Fitting a minibinder to a dinitrogenase iron-molybdenum cofactor biosynthesis domain-containing protein

The chemical problem at this site is that it offers little large hydrophobic surface. Acidic side chains, arginines and exposed backbone surround a modest nonpolar patch, so a binder must match charges of both signs and make up for the hydrogen bonds to water that it displaces. The target is a dinitrogenase iron-molybdenum cofactor biosynthesis domain-containing protein, and the binder is a helical design of 83 residues. All structures and outcomes here are computed, not measured.

Target sequence: MKIALTLNGNTLESKVSDNYDTYQYLLVVSLPDMSSDIITKSETSSAKTVAQEIINLNCEGIITGKFHSQEAFDILADACVTRYLGVGYTGLEALELMNKRSLPLIRNFEGTNGCSGDHH

Starting binder: MDYSKLSPEELLALNLERFDEKLASLSSEELKREIREFKEEVYEDAKAEEGLSDEEFKESPSYHRLRRGFADLADEIEARRAQ

Folding the sequences together gives this model.
Amino acid sequence: MKIALTLNGNTLESKVSDNYDTYQYLLVVSLPDMSSDIITKSETSSAKTVAQEIINLNCEGIITGKFHSQEAFDILADACVTRYLGVGYTGLEALELMNKRSLPLIRNFEGTNGCSGDHH
Amino acid sequence: MDYSKLSPEELLALNLERFDEKLASLSSEELKREIREFKEEVYEDAKAEEGLSDEEFKESPSYHRLRRGFADLADEIEARRAQ
């Protein structure tokens, strides 16, 4: 089973990114052995291309923060990649919570409701 | 059944029985693969029923309803496995 994580650093001791779109590092962890690969964000990466790469890597889920791209959220959801809300945890803490089924799911896109996304 | 007419809630209800019995026998990865395969089957059926190209289908109301329904189904199955 492969789980992607968006992190503020290049180790699982790093904090999960507050926002999917602004992550510094993408890690892919294979469970149960906890082997990891680091995928550094490039200048050509976008919210969409990163979502596609996660799917191409056969990740079952992603531990991340808030989505600001409806398209990236929908690409992951359409491929049945589970979105886990990991904000406030290190990558390792979030993985442990996910394994205990204690990590909240990101079931709905909320990114269009920035300050300009209200009912006006 | 014409899946292109179902709301996300109707698709969820219809398919929970289908996958509920598999929860005990399949891993999460196997279940997600089954959902993805079923989704592709439903997409092809709906696209053929409406006579649409791939590009036209992705812009159609049917695609948006079905995509939301499958996303909700997958998420609900994961929530049920947490119990």
């Amino acid at each position: 089973m492969k789980i992607a994580l968006t992190l503020n650093g290049n180790t699982l001791e790093s904090k999960v990114s507050d926002n999917y779109d602004t992550y510094q590092y993408l890690l892919v962890v294979s469970l149960p052995d906890m082997s990891s690969d680091i995928i550094t964000k490039s200048e050509t990466s976008s919210a969409k291309t990163v979502a596609q790469e996660i799917i191409n890597l056969n990740c079952e889920g992603i531990i991340t923060g808030k989505f600001h791209s409806q398209e990236a959220f929908d690409i992951l959801a359409d491929a049945c990649v589970t979105r886990y809300l990991g904000v406030g945890y290190t990558g390792l803490e979030a993985l442990e919570l996910m394994n205990k089924r204690s990590l909240p799911l990101i079931r709905n896109f909320e990114g269009t409701n920035g300050c300009s996304g209200d009912h006006h | 059944m014409d899946y292109s007419k179902l709301s996300p809630e109707e698709l969820l209800a219809l398919n929970l029985e289908r996958f509920d019995e598999k929860l005990a026998s399949l891993s999460s990865e196997e279940l997600k693969r089954e959902i993805r395969e079923f989704k592709e089957e439903v997409y092809e059926d709906a696209k053929a029923e409406e006579g649409l190209s791939d590009e036209e289908f992705k812009e159609s109301p049917s695609y948006h309803r079905l995509r939301r329904g499958f996303a909700d189904l997958a998420d609900e199955i994961e929530a049920r496995r947490a119990q």

In the starting model, binder helix 2 reaches the target's main chain: Lys32 hydrogen-bonds to the backbone of target Glu60 and Cys80, as well as to Thr82, and Lys39 bonds to the backbone of target Asp78. On binder helix 4, Arg67, Asp75, Glu76 and Glu78 form salt bridges with target Asp74, Arg83, Arg107 and Arg101, respectively. Each candidate makes replacements in the best binder so far, the incumbent.

1. The combined Lys32Ala, Ala71Ile, Glu76Leu and Ala82Leu change seems to hurt predicted binding. It removes the amine that bonds to the target's backbone and the carboxylate paired with target Arg107, while enlarging the alanines resting on target Ala77 and Arg101. The candidate cannot be placed reliably on the target, so lost polar contacts and crowding both remain possible causes. The starting design stays the incumbent.

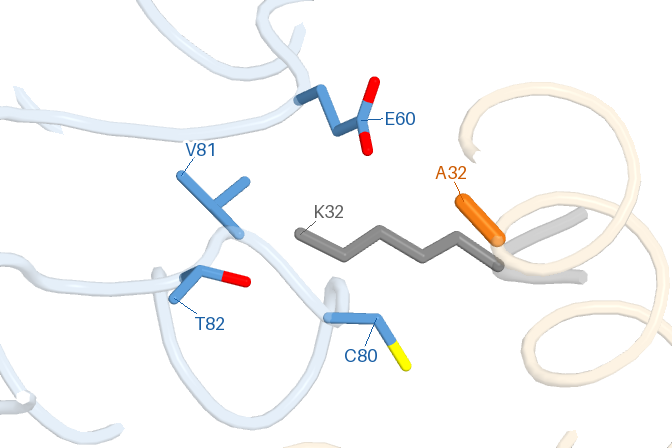
Lys32Ala laid onto the earlier design's pose, with the old side chain gray, the new one orange, and target Glu60, Cys80, Val81 and Thr82 blue. Throughout, dashed lines are the polar contacts of just the one model drawn; the text follows the consensus of the predictions, so the two can differ.

2. On the matter of Ser28Asn, Arg36Trp and Asp75Gln, predicted binding suffers. In the incumbent, Ser28 and Arg36 on helix 2 only graze the target, whereas Asp75 pairs with target Arg83 and lies against Arg107. A neutral glutamine cannot keep that salt bridge, which makes it a reasonable suspect. Without a dependable model of the complex, though, the bulky tryptophan cannot be cleared.

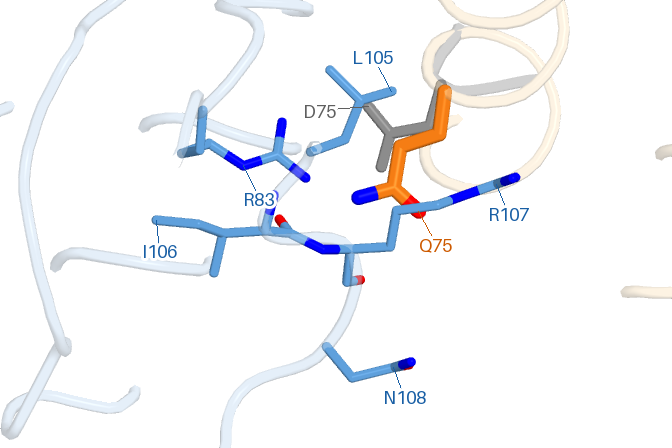
Asp75Gln laid onto the earlier design's pose, with target Arg83, Leu105, Ile106, Arg107 and Asn108.

3. So here's the deal with the Tyr43Trp, Asp75Thr and Glu76Arg candidate: it is predicted to bind the target worse. Binder Tyr43 on helix 2 has no lasting contact to lose, but the acids pair with target Arg83 and Arg107. Removing both and adding a positive charge plausibly turns attraction into repulsion, although the new binding geometry is too uncertain to confirm it.

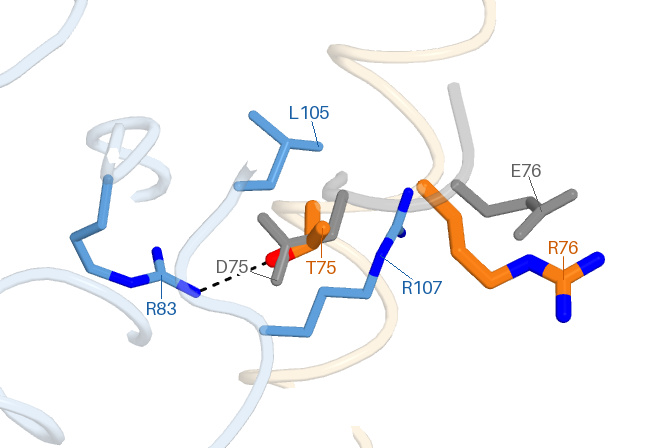
Asp75Thr and Glu76Arg, with target Arg83, Leu105 and Arg107.

4. The candidate with Asp75Phe, Glu76Trp and Ala79Ile behaves as a compromised binder in the prediction. Aromatic rings can stack against arginine, but they lack the negative charge that the incumbent offers target Arg83 and Arg107. Isoleucine also adds bulk on helix 4, where alanine just brushes target Leu105 and Arg107. No trustworthy arrangement emerges to help separate these effects.

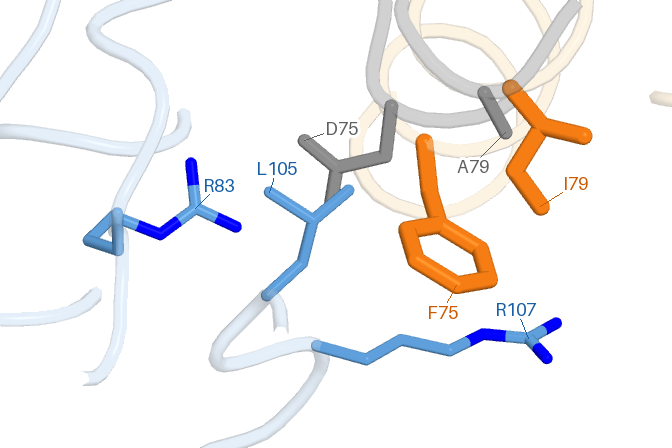
Asp75Phe and Ala79Ile, with target Arg83, Leu105 and Arg107.

5. Scoring Lys22Arg, Leu23Met, Lys32Arg and Ala79Glu suggests poorer predicted binding. Binder positions 22 and 23 lie on helix 1, outside the interface. Arginine at 32 keeps the charge, but its broad guanidinium may not fit where lysine's amine meets the backbone of target Glu60 and Cys80. Glutamate at 79 would bring charge near target Leu105 and Arg107. The placement is uncertain, so the cause stays open.

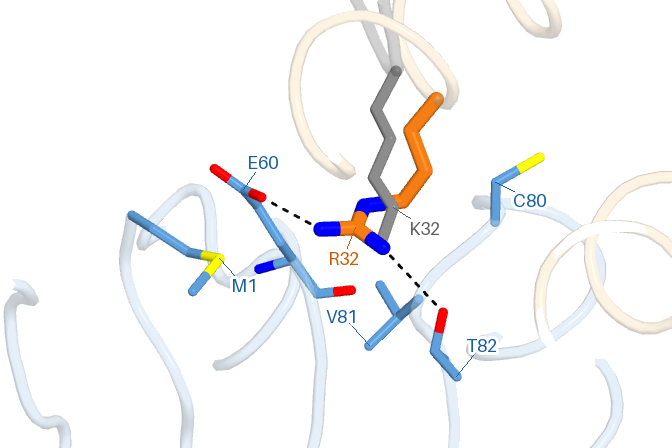
Lys32Arg, with target Met1, Glu60, Cys80, Val81 and Thr82.

6. The Leu23Met change on its own seems to help predicted binding. Neither side chain at this helix 1 position keeps contact with the target, so the interface does not explain the gain; altered packing within the binder is one guess. The result suggests that the trouble in candidate 5 comes from the other replacements. This candidate becomes the incumbent.

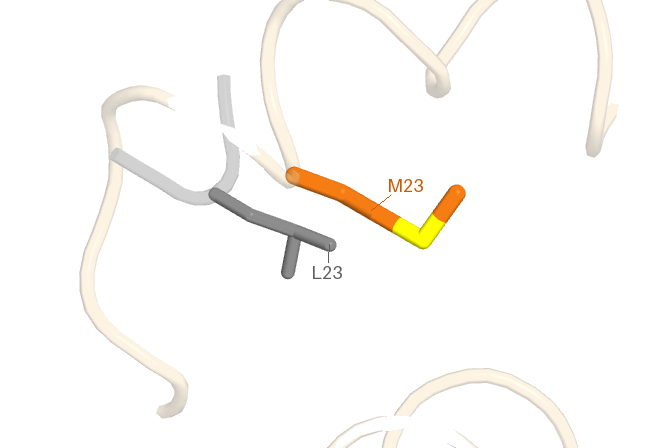
Leu23Met, with no target residue close enough to be drawn.

7. On the matter of Glu29Arg, Arg36Ile and Ala82Met, predicted binding improves. On helix 2, Glu29 holds a negative charge beside target Glu60, and arginine turns that mismatch into a salt bridge. Isoleucine at 36 settles against target Cys80, which the old arginine hardly reaches. On helix 4, methionine keeps alanine's contact with target Arg101 and extends to Leu105. Binder Arg68 also gains a hydrogen bond to target Asn108. Each replacement makes chemical sense, but none can take the credit alone. All three are carried forward.

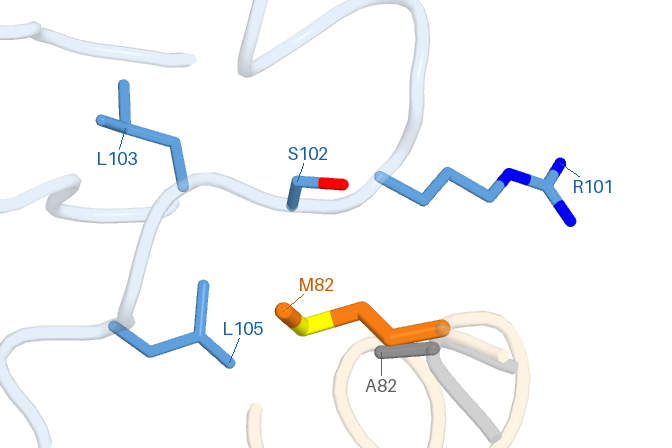
Ala82Met, with target Arg101, Ser102, Leu103 and Leu105.

8. Here's the deal with Asp2Arg, Glu41Ala, Glu50Leu and Ser62Ala: the candidate is expected to bind better. Position 2 is in a loop, 41 and 50 are on helix 2, and 62 is on helix 4. None engages the target consistently before or after, and the bond from binder Arg68 to target Asn108 disappears, so contacts do not account for the result. Reduced negative charge or steadier helices might contribute. All four join the incumbent.

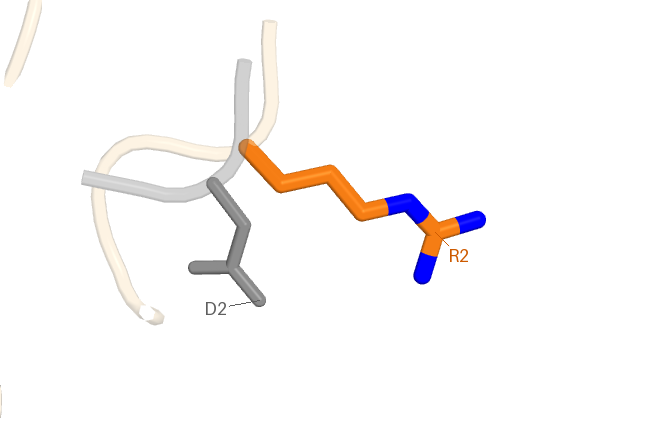
Asp2Arg, with no target residue near enough to show.

9. The candidate with Glu9Ala, Arg68Lys, Ala74Val and Asp75Glu behaves as a severely compromised binder in the model. Positions 9 on helix 1 and 68 on helix 4 have no persistent target contact. Binder Val74 still touches target Cys80, and Glu75 keeps aspartate's contacts with target Arg83 and Arg107. What disappears is the contact between binder Ala71 and target Ala77. The larger side chains at 74 and 75 may prop helix 4 away from the surface, though neither is tested alone.

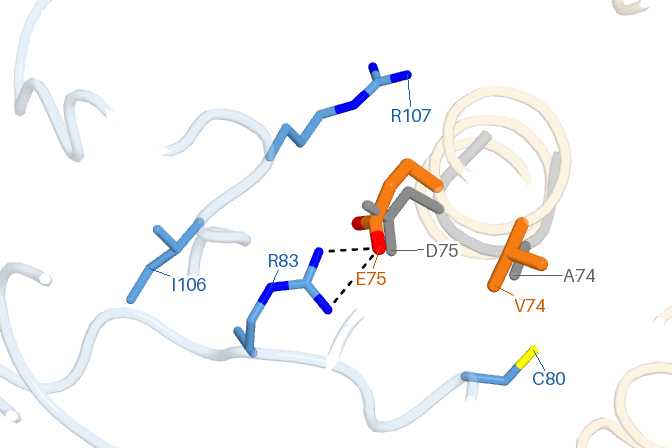
Asp75Glu and Ala74Val, with target Cys80, Arg83, Ile106 and Arg107.

10. Scoring Lys32His suggests essentially unchanged predicted binding. Histidine, like the incumbent's lysine, lies against target Cys80 and hydrogen-bonds to its backbone, but it gives up the bonds to target Glu60 and Thr82. This implies that those bonds are dispensable so long as the Cys80 interaction survives. The incumbent keeps its lysine.

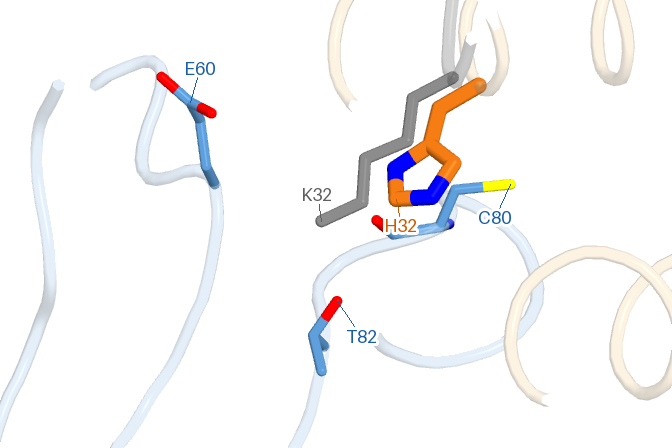
Lys32His, with target Glu60, Cys80 and Thr82.

11. The Lys32Arg, Ile36Arg and Met82Leu change seems to hurt predicted binding badly. Binder Arg32 gains a salt bridge with target Glu60 and a hydrogen bond to Tyr84, yet lets go of Cys80. Binder Arg36 merely skims target Ala79 and Cys80, leucine at 82 falls short of target Leu105, and a backbone hydrogen bond between binder Arg81 and target Arg101 is lost. The new polar contacts apparently cannot make up for the looser fit, though the blame cannot be divided among the replacements.

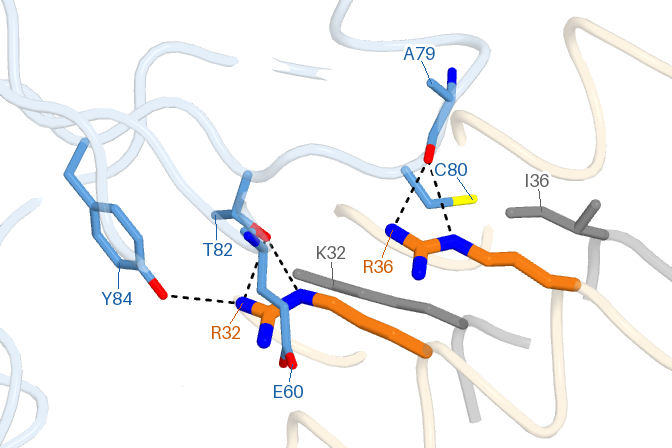
Lys32Arg and Ile36Arg, with target Glu60, Ala79, Cys80, Thr82 and Tyr84.

12. As for Lys32Tyr, Ile36Met, Asp72Ser and Glu78Ser, predicted binding suffers heavily. In the incumbent, Asp72 and Glu78 on helix 4 make only glancing contact, while Lys32 and Ile36 both sit against target Cys80. Reshaping that pair, especially with a large tyrosine, could spoil the fit. No reliable complex is obtained, however, and the serines could also weaken their helix.

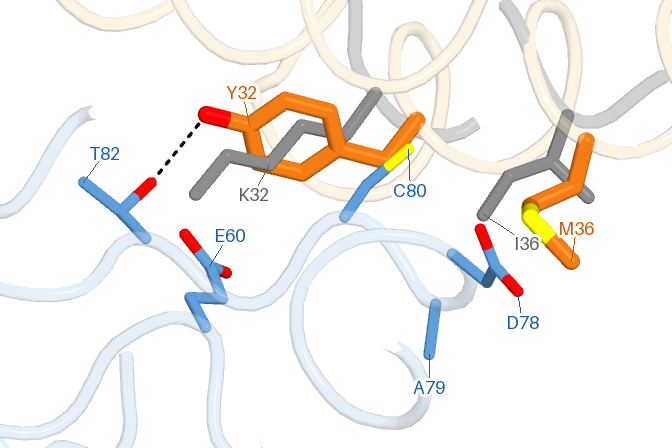
Lys32Tyr and Ile36Met, with target Glu60, Asp78, Ala79, Cys80 and Thr82.

13. So here's the deal with the Lys32Ile candidate: it is predicted to bind far worse. Isoleucine keeps none of lysine's contacts with target Glu60, Cys80 and Thr82, and binder Asp75 also stops resting against target Arg107. Since this replacement comes alone, the loss belongs to position 32. The likely reason is that a branched hydrocarbon cannot supply the hydrogen bond to the target's backbone that lysine and histidine both make.

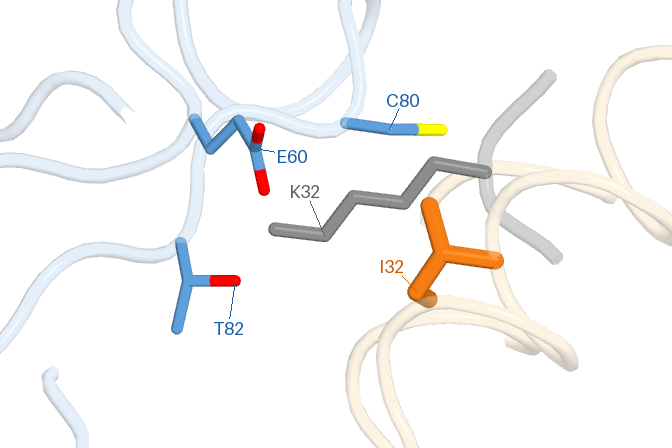
Lys32Ile, with target Glu60, Cys80 and Thr82.

14. Candidate Lys32Leu behaves as a much weaker binder in the prediction. It has no convincing placement on the target, and its side chain cannot bond to the backbone of target Cys80. Leucine suits a helix better than isoleucine does, so their shared result points toward missing polar chemistry more than toward a disturbed helix.

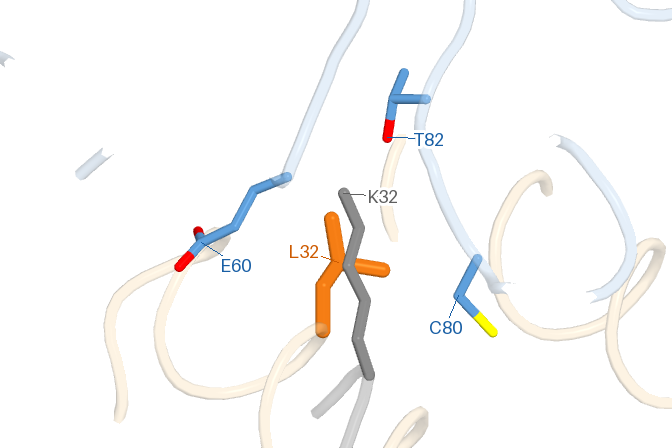
Lys32Leu, with target Glu60, Cys80 and Thr82.

15. Scoring Lys32His, Tyr43Phe and Arg68Lys suggests better predicted binding. Histidine again nestles against target Cys80 and bonds to its backbone. Binder positions 43 and 68 have no regular target contact before or after, and the backbone bond between binder Arg81 and target Arg101 drops out. Because histidine alone is neutral, the gain presumably involves one or both of the other replacements, for reasons the contacts do not reveal. All three enter the incumbent.

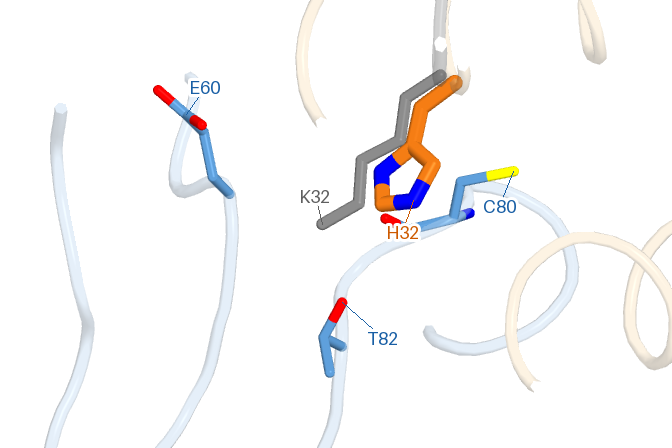
Lys32His, with target Glu60, Cys80 and Thr82.

16. The Ile35Met, Arg67Val and Asp75Arg change seems to hurt predicted binding greatly. Valine cannot keep the salt bridges from binder Arg67 to target Asp74 and Asp78, and arginine at 75 would face like charges on target Arg83 and Arg107. Binder Ile35 on helix 2 has only a faint contact with target Cys80. Broken charge pairing is the natural inference, although the complex is too uncertain to check it. The incumbent stands.

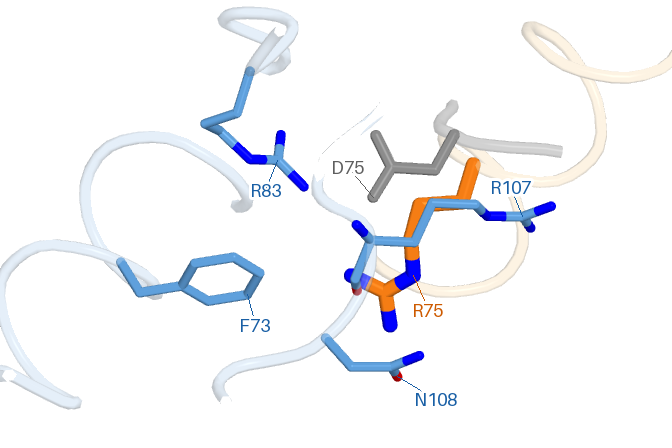
Asp75Arg laid onto the earlier design's pose, with target Phe73, Arg83, Arg107 and Asn108.

The best design overall is candidate 15, which has a confidently modelled interface and is predicted to bind far better than the start. It carries Asp2Arg, Leu23Met, Glu29Arg, Lys32His, Arg36Ile, Glu41Ala, Tyr43Phe, Glu50Leu, Ser62Ala, Arg68Lys and Ala82Met.

Final binder: MRYSKLSPEELLALNLERFDEKMASLSSRELHREIIEFKEAVFEDAKAELGLSDEEFKESPAYHRLRKGFADLADEIEARRMQ

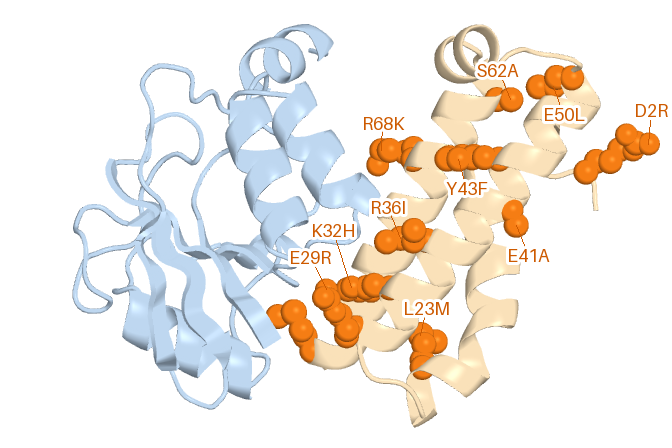
The whole final complex, with the target pale blue, the binder pale orange and the side chains that differ from the start as orange spheres.

So what does this target want? The clearest preference in the predictions is at binder position 32: a lysine or histidine that touches target Cys80 and hydrogen-bonds to its backbone. On the weaker evidence of grouped replacements, they favor arginine at 29 opposite target Glu60, isoleucine at 36 against target Ala79 and Cys80, and methionine at 82 across target Arg101, Ser102 and Leu105. The favored designs also retain Lys39 and Arg67 facing the target's acidic helix, Asp75 and Glu76 facing target Arg83 and Arg107, and small alanines at 71 and 74. Positions outside the interface can help too, for reasons the contacts leave unexplained.

The predictions argue most directly against isoleucine or leucine at 32. They also disfavor combinations that put arginine or tyrosine there, remove or reverse the charges at 67, 75 and 76, or add bulk at 71, 74 and 75, even when the charge is preserved.